The target was a VRR-NUC domain-containing protein from unclassified Caudoviricetes.

Target sequence: MTPEGKVKKFIDKYMAEHFPEAWKYNPPGGAFGKAGVPDKFFLYKGVLIAIEAKAEDGKPTKLQLRNLQQLKEQGAIAAIVKGENLERMDQIRKAVKELLVKRGVETW

Starting antibody Fv, numbered sequentially along each chain: VH: QVQLQQSGPELVKPGVSVKISCKASGYTFTDYPMYWVKQRPGQGLEWIGWIYTRYGKTKYNEKFKGKATLTADTSSSTASMQLSSLTSEDSAVYFCARFDGFALDYWGQGTSVTVSS VL: DIVLTQSPASLAVSLGQRATISCRASESVTSVLGSLMNWYQQKPGQPPKLLIYRASYLESGIPARFSGSGSRTDFTLTINPVEADDVATYYCQQSDASPRTFGSGTKLEIK

In silico complex, binder last:
Amino acid sequence: MTPEGKVKKFIDKYMAEHFPEAWKYNPPGGAFGKAGVPDKFFLYKGVLIAIEAKAEDGKPTKLQLRNLQQLKEQGAIAAIVKGENLERMDQIRKAVKELLVKRGVETW
Amino acid sequence: QVQLQQSGPELVKPGVSVKISCKASGYTFTDYPMYWVKQRPGQGLEWIGWIYTRYGKTKYNEKFKGKATLTADTSSSTASMQLSSLTSEDSAVYFCARFDGFALDYWGQGTSVTVSS
Amino acid sequence: DIVLTQSPASLAVSLGQRATISCRASESVTSVLGSLMNWYQQKPGQPPKLLIYRASYLESGIPARFSGSGSRTDFTLTINPVEADDVATYYCQQSDASPRTFGSGTKLEIK
């Protein structure tokens, strides 16, 4: 398993534990996929969560950063997770909670 | 009524170890990491590390590796920190605090550790 | 490590006036998730108490006379109007990078 693949599995484990009801989609890569889209999407109670996974020493491309910013502008929770960063995942989780509370949706 | 209740003050000799406990109530203990913070008199606050209470996974400030050991007991909702090989530099108030994703929203009352010969 | 430099180190303010406390980070603490800078109040013999998170959001139960602003490296806590209960030390703290770091503190007194 590649270093980035380990990060993707870590994100999956975290999201399954804390958001078991979330709808999950991993966009395909390669020539048929849209360029620079985040690796993982989760939809939880109306909140779109978009995560770009990177190995510890990896960097997002300019196109990846642009897509994340556009998703954020449209109301998604967008983030980059570099390595198996529990602290960043906790920050994403809190951002989701704040948005749900603002919308009057019952949270944890 | 989130509460973090820490164990009482410790007066100890150099070279020994001490264990500080932090008992959580009023929330689901395994949903929030526990942070530990040191405050020496006349000095600021220092982050020691955190523990992910569900699995016992830890992360330490490099400054405290080998000094502090963090554990959690989910059956009693208690986080603990052991400080080893104590010196006068370890005399401080130590806090546990709950991390909510952005900030430390609830803090224990603090545990004073005094190291004297 | 991200160094947080607070100014001033101490501040004396008359009741009813405005107090302004600055926190400068050695590196940006702003990401796609926002500005990850927090403010705490600490009175003697007590633990710190969260006032402001993510630079500008007021914690539940904290009076509206506390406010925060700033982004990237420059952040400000404002207390307006200052009341006697505000005598304390104030700390900024960043949650963007590991290790988490705190500012050196600003002591507020009533003159």
């Amino acid at each position: 398993m590649t270093p980035e693949g380990k990060v993707k599995k870590f994100i999956d484990k975290y999201m399954a534990e804390h958001f078991p009801e979330a709808w999950k989609y991993n966009p395909p890569g390669g020539a048929f996929g849209k360029a620079g889209v985040p690796d993982k999407f989760f939809l939880y109670k109306g909140v779109l969560i978009a995560i770009e996974a990177k190995a510890e020493d990896g960097k997002p491309t300019k196109l990846q950063l642009r897509n994340l910013q556009q998703l954020k502008e449209q109301g998604a929770i967008a983030a980059i997770v570099k390595g198996e960063n529990l602290e960043r995942m906790d920050q994403i989780r809190k951002a989701v909670k704040e948005l749900l509370v603002k919308r009057g949706v019952e949270t944890w | 009524q989130v509460q973090l209740q820490q164990s009482g003050p410790e007066l100890v000799k150099p070279g020994v170890s001490v264990k500080i406990s932090c008992k959580a109530s009023g929330y689901t203990f395994t949903d929030y990491p526990m942070y530990w913070v040191k405050q020496r008199p006349g000095q600021g606050l220092e982050w020691i590390g955190w523990i992910y209470t569900r699995y016992g996974k830890t992360k330490y400030n490099e400054k405290f590796k080998g000094k502090a050991t963090l554990t959690a007991d989910t059956s009693s909702s208690t986080a603990s920190m052991q400080l080893s090989s104590l010196t006068s530099e370890d005399s401080a108030v130590y806090f546990c605090a709950r991390f909510d994703g952005f900030a430390l929203d609830y803090w224990g009352q603090g545990t004073s550790v005094t190291v004297s010969s | 490590d991200i160094v947080l430099t607070q100014s001033p180190a101490s501040l004396a303010v008359s009741l009813g006036q405005r107090a302004t406390i600055s926190c400068r980070a050695s590196e940006s603490v702003t990401s796609v998730l926002g500005s990850l800078m927090n403010w705490y109040q600490q009175k003697p013999g007590q633990p710190p108490k969260l006032l402001i998170y993510r630079a500008s959001y007021l914690e539940s139960g904290i009076p509206a006379r506390f406010s925060g602003s700033g982004s990237r490296t420059d952040f400000t806590l404002t207390i307006n109007p200052v009341e006697a209960d505000d005598v304390a030390t104030y700390y900024c703290q960043q949650s963007d990078a590991s290790p988490r770091t705190f500012g050196s503190g600003t002591k507020l007194e009533i003159k």

All structures here were predicted, and every verdict on binding was computed from them rather than measured.

The first variant combined heavy-chain F102L with light-chain G34P. In the baseline, initially the starting design, F102 of CDR-H3 lay against target Q91, K94, A95 and E98, while G34 of CDR-L1 only grazed target K72. Predicted affinity fell sharply, and the complex could not be modelled reliably. Leucine may have covered less of the target helix, or proline may have distorted its loop, but the effects could not be separated.

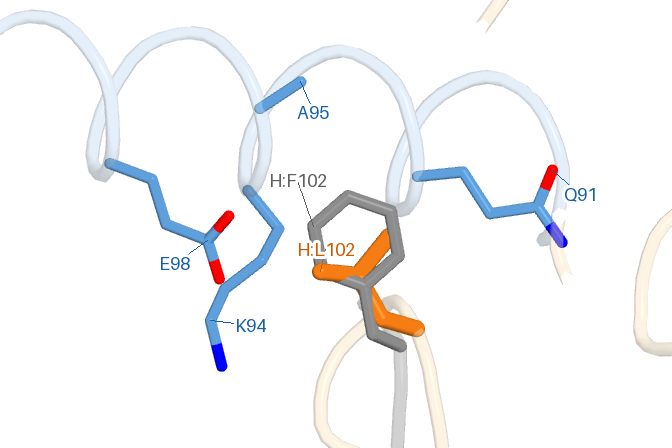
Heavy-chain F102L beside target Q91, K94, A95 and E98, with the old side chain gray, the new one orange and target residues blue. These views use one predicted model apiece and draw its polar contacts as dashes; the discussion ignores those that don't recur across predictions.

Light-chain D96W replaced a CDR-L3 aspartate that held target R88 through a salt bridge and a backbone hydrogen bond. The swap was predicted to weaken binding greatly. No dependable arrangement emerged, probably because a bulky, neutral ring could not replace the charge pairing.

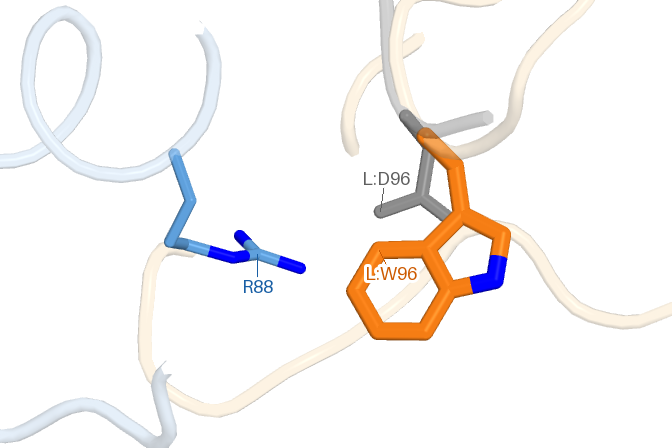
Light-chain D96W beside target R88.

Light-chain S31G trimmed a CDR-L1 serine that brushed target K72 and R88. Predicted affinity decreased steeply, leaving the antibody's placement uncertain. Such faint contacts did not explain the loss, although glycine may have made the loop too flexible.

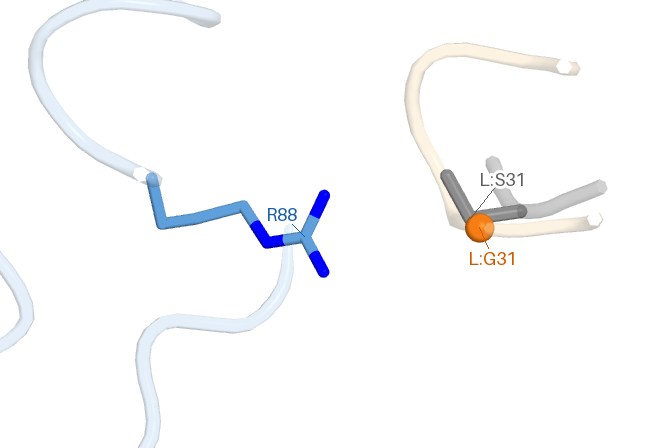
Light-chain S31G, overlaid on the earlier design's pose, near target R88.

In CDR-L2, light-chain R54M changed an arginine that formed a salt bridge with target E98. This was predicted to destabilize the complex severely, and no trustworthy structure resulted. Methionine is long but uncharged, so the positive charge was probably what mattered.

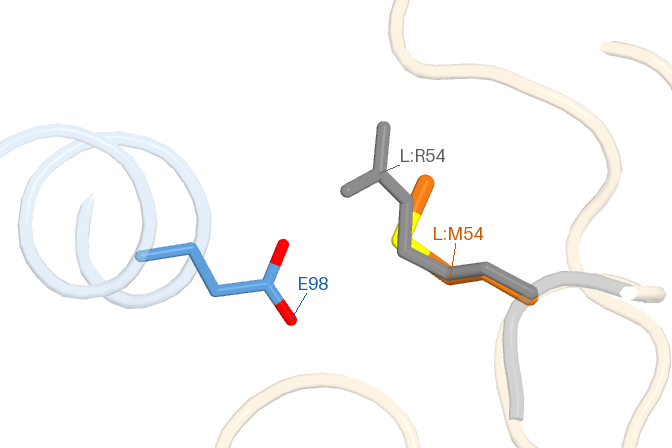
Light-chain R54M, overlaid on the earlier design's pose, near target E98.

Light-chain L33V shortened a CDR-L1 leucine nestled among target A79, Q91 and I92. Predicted affinity dropped a long way, and the binding mode became unclear. Valine, which branches close to the backbone, probably could not reach as deeply into this largely nonpolar site.

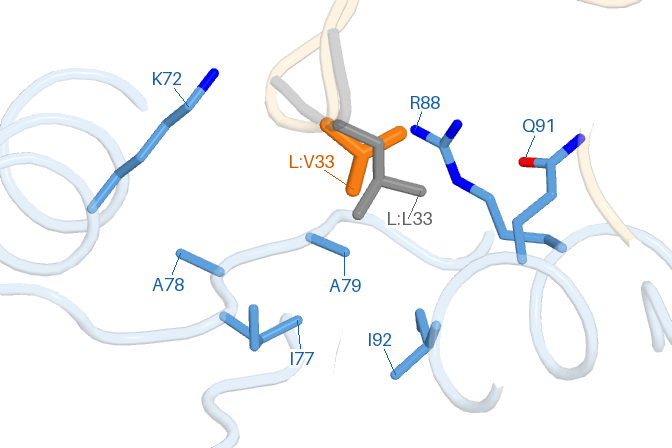
Light-chain L33V with nearby target residues, including A79, Q91 and I92.

Heavy-chain T53A altered a CDR-H2 threonine that had no lasting contact with the target. The swap was predicted to strengthen binding greatly, and it entered the baseline. Alanine also stayed clear of the target. Elsewhere, heavy-chain D31 lost its backbone hydrogen bond to target R93, while heavy-chain Y55 and light-chain R100 lost packing against target E17 and E87, respectively. These losses did not explain the gain; perhaps the smaller residue let CDR-H2 settle more favorably.

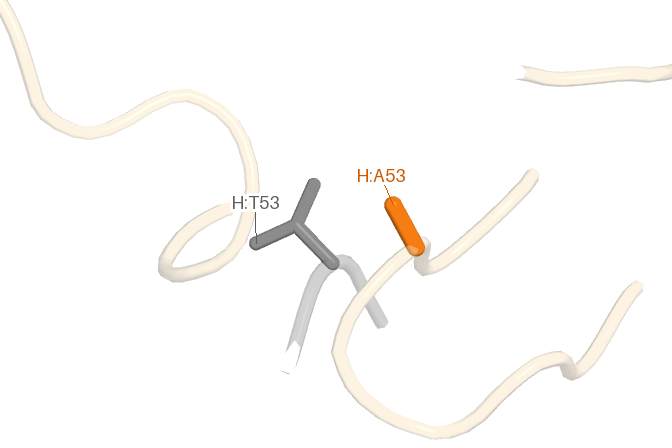
Heavy-chain T53A, with no target residue close enough to be drawn.

Heavy-chain G101L added a side chain to a CDR-H3 glycine that skimmed target D90, Q91 and K94. A large decrease in predicted affinity followed, with no reliable fit. There may have been no room for leucine so near the helix, or the loop may have needed glycine's backbone freedom.

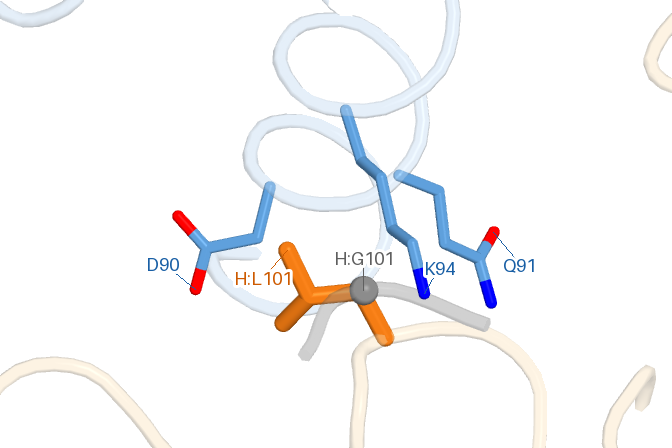
Heavy-chain G101L beside target D90, Q91 and K94.

Light-chain D96Y returned to the aspartate paired with target R88. Predicted affinity fell. Tyrosine only brushed the arginine, keeping neither the salt bridge nor the backbone hydrogen bond, and light-chain L33 slipped off target I92. Together with the tryptophan result, this suggested that an aromatic ring was a poor substitute for the negative charge.

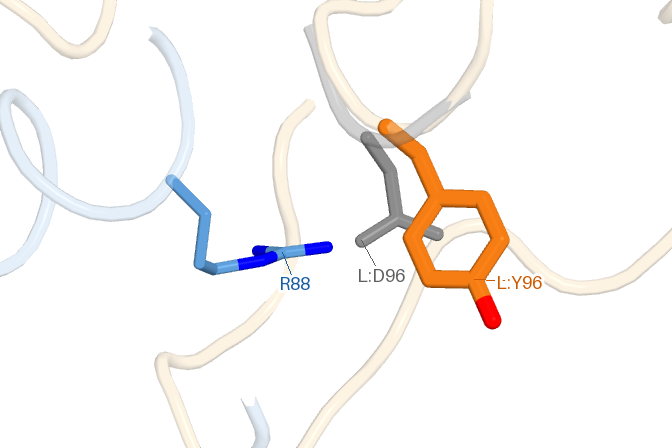
Light-chain D96Y beside target R88.

Heavy-chain Y52I replaced a CDR-H2 tyrosine that rested against target L86 and D90 and hydrogen-bonded to D90. It was predicted to weaken binding severely, and no convincing complex was obtained. Isoleucine offered neither a flat ring nor a hydroxyl, both likely useful on this mixed nonpolar and acidic surface.

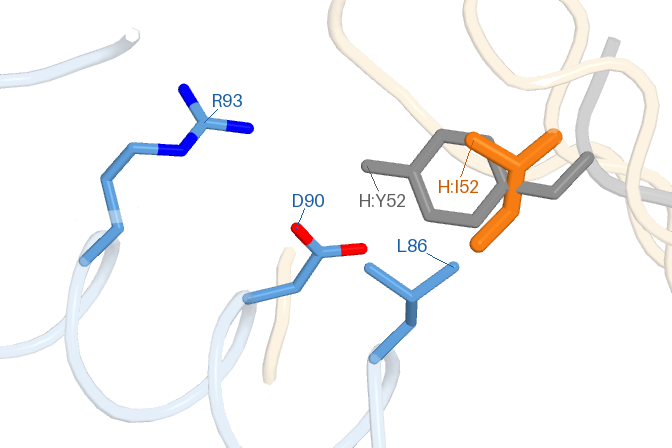
Heavy-chain Y52I beside target L86, D90 and R93.

Heavy-chain Y55R was paired with light-chain S95T. Y55 of CDR-H2 had hydrogen-bonded to target E17 and H18 and leaned on L86, while the backbone of S95 in CDR-L3 had hydrogen-bonded to target Q91. Predicted affinity decreased greatly. Threonine kept the backbone bond. Arginine lay against target Y14 and formed a salt bridge with E17, but came close to the positive K13, and heavy-chain Y52 traded target D90 for H18. Charge repulsion and the missing ring were plausible causes, though neither swap was tested alone.

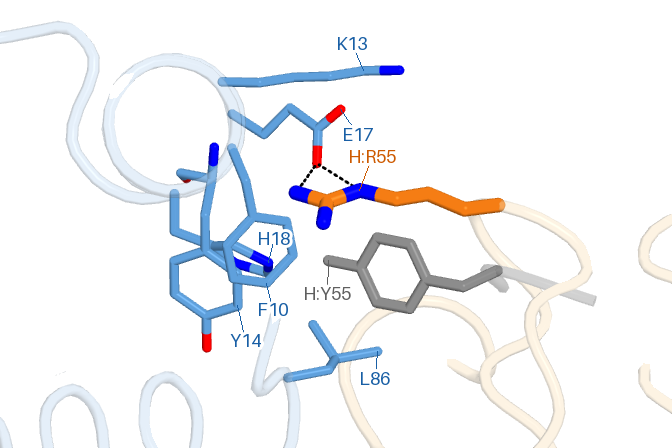
Heavy-chain Y55R among target residues including K13, Y14, E17, H18 and L86.

Light-chain V32W enlarged a CDR-L1 valine that sat against target L68, K72 and A78, with a backbone hydrogen bond to K72. Predicted affinity was essentially unchanged, and the baseline kept valine. Tryptophan preserved the bond and spread over target L65, L68, Q69, K72, A79 and I80. However, heavy-chain R54 lost its salt bridge to target E17, and light-chain D96 its backbone bond to R88. Such losses may have offset the broader packing and the new contacts made by heavy-chain D31 and K59.

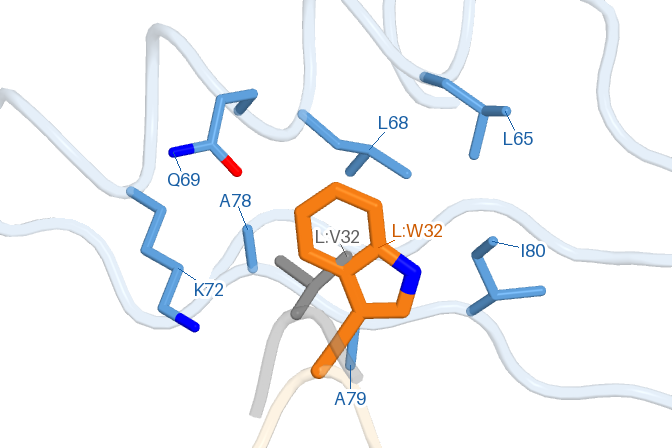
Light-chain V32W beside target L65, L68, Q69, K72, A78, A79 and I80.

Heavy-chain F102Q came with light-chain S31W. The phenylalanine had covered target Q91, K94, A95 and E98, and the serine had lightly touched K72 and R88. The pair was predicted to destabilize the complex. Glutamine stayed against K94 and hydrogen-bonded to E98, while tryptophan settled against R88, Q91 and I92. Losing the phenylalanine's broad face may have outweighed these gains, but the tryptophan could also have been responsible.

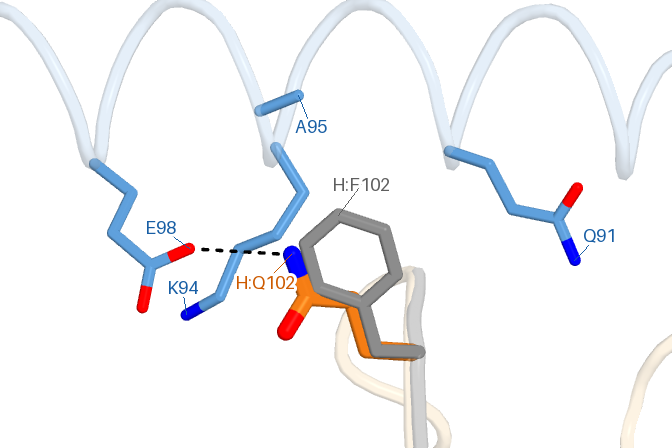
Heavy-chain F102Q beside target Q91, K94, A95 and E98.

Heavy-chain W50K exchanged a CDR-H2 tryptophan that both pressed against and hydrogen-bonded to target E87. Predicted affinity declined. Lysine stayed against E87 and formed a salt bridge with it, but heavy-chain R54 lost its bridge to target E17 and heavy-chain Y55 its bond to H18. The rigid ring may have supported the surrounding loop better than a flexible, charged chain.

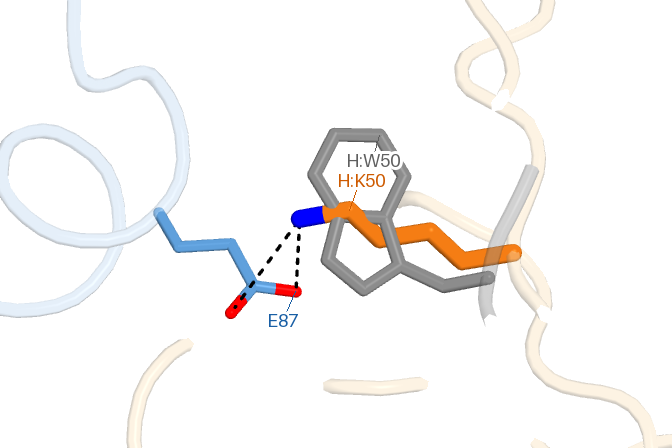
Heavy-chain W50K beside target E87.

Light-chain L36G removed a CDR-L1 side chain that made only glancing contact with target R88 and Q91. The swap was predicted to weaken binding greatly. Glycine had no persistent contact, and light-chain S95 and D96 lost their backbone hydrogen bonds to Q91 and R88. Bulk here probably helped hold the neighboring CDR-L3 in position.

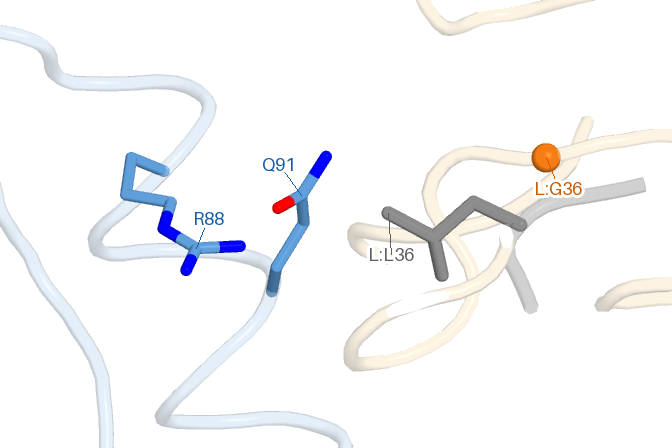
Light-chain L36G beside target R88 and Q91.

Light-chain G34L revisited the glycine at the edge of target K72. Predicted affinity held about level, so the swap was not kept. Leucine just reached target A95. Light-chain L33 gained contacts with target K72 and A78, while light-chain Y53 lost packing against E98. The position apparently had room for a side chain but little to offer one.

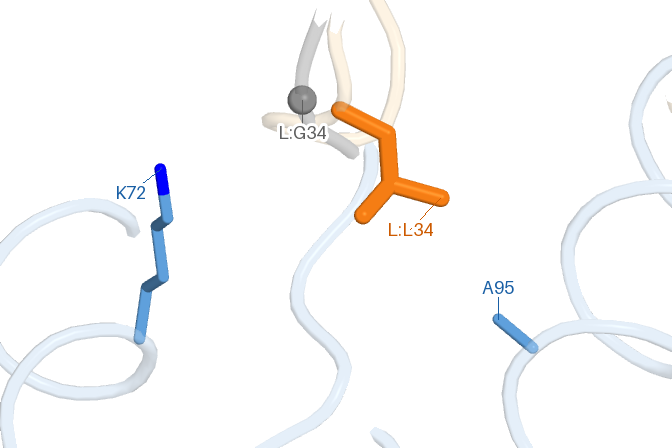
Light-chain G34L beside target K72 and A95.

Heavy-chain Y55N shortened the tyrosine linking target E17, H18 and L86. Predicted affinity fell steeply. Asparagine made no sustained contact, and heavy-chain Y52 lost its hold on target D90, as it had in the arginine variant. The tyrosine therefore seemed both to span two target helices and to steady its neighbor.

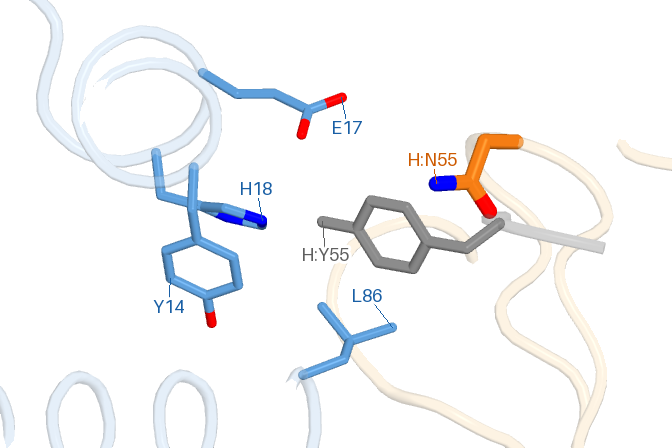
Heavy-chain Y55N beside target Y14, E17, H18 and L86.

In CDR-H1, heavy-chain P33I replaced a proline that scarcely reached target D90. Predicted affinity rose, and the swap joined T53A in the baseline. Isoleucine lay against target E87. Heavy-chain Y55 gained packing with target E17 and heavy-chain F99 with Q91, although heavy-chain F102 eased off Q91. The branched side chain probably filled space beside the nonpolar stem of E87.

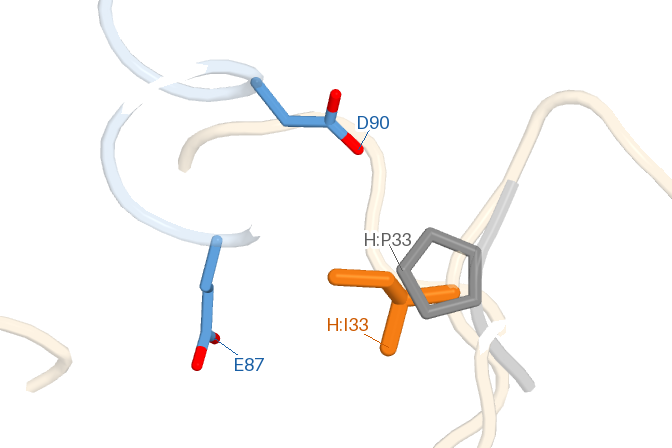
Heavy-chain P33I beside target E87 and D90.

Light-chain L36F/Y57S changed the leucine that grazed target R88 and Q91, along with a CDR-L2 tyrosine that had no regular target contact. The combination was predicted to stabilize the complex, and both swaps were carried forward. Phenylalanine rested against Q91, which heavy-chain F99 no longer covered, while serine remained away from the target. A benefit from bulk at position 36 would fit the glycine result, but neither swap could be credited separately.

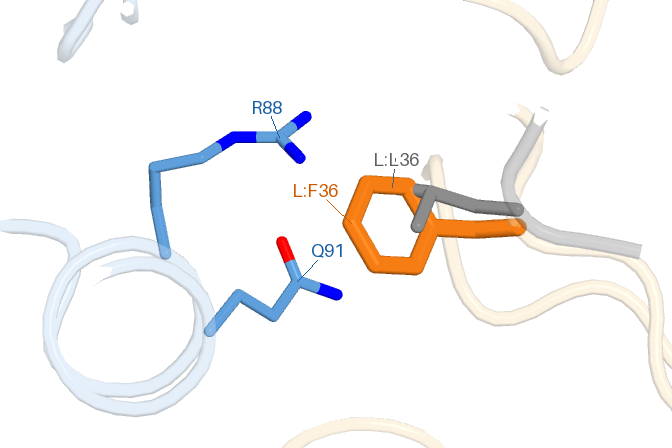
Light-chain L36F beside target R88 and Q91.

The best design overall thus carried heavy-chain P33I/T53A and light-chain L36F/Y57S. Its interface was modelled with confidence, and its predicted affinity was far above that of the starting antibody.

Final sequences: VH: QVQLQQSGPELVKPGVSVKISCKASGYTFTDYIMYWVKQRPGQGLEWIGWIYARYGKTKYNEKFKGKATLTADTSSSTASMQLSSLTSEDSAVYFCARFDGFALDYWGQGTSVTVSS VL: DIVLTQSPASLAVSLGQRATISCRASESVTSVLGSFMNWYQQKPGQPPKLLIYRASSLESGIPARFSGSGSRTDFTLTINPVEADDVATYYCQQSDASPRTFGSGTKLEIK

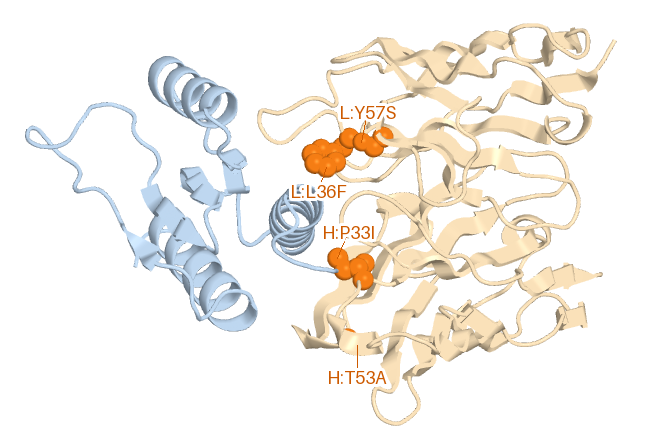
The final complex, with the target pale blue, the binder pale orange and side chains that differ from the start shown as orange spheres.

The predictions favored an interface centered on the target helix from L86 to E98, with complementary charges along it. Light-chain D96 needed to be acidic opposite target R88, and light-chain R54 basic opposite E98. Heavy-chain R54 and D100 and light-chain R100 also formed salt bridges, with target E17, K94 and E87 respectively, but were never swapped.

Aromatic side chains able to hydrogen-bond were favored at heavy-chain 50, 52 and 55, facing target E87, D90 and the E17/H18 patch. Nonpolar packing suited the rest: isoleucine at heavy-chain 33 against E87, leucine at light-chain 33 beside A79 and I92, and a bulky residue at light-chain 36 near Q91. Phenylalanine at heavy-chain 102 also appeared useful, though it was changed only in paired swaps. Alanine was preferred to threonine at heavy-chain 53, despite lying away from the target.

The predictions argued against leucine in place of heavy-chain G101, glycine at light-chain 31 or 36, and giving up an established aromatic contact for a new salt bridge. Added bulk at light-chain 32 or 34 was tolerated, but brought no predicted gain in affinity.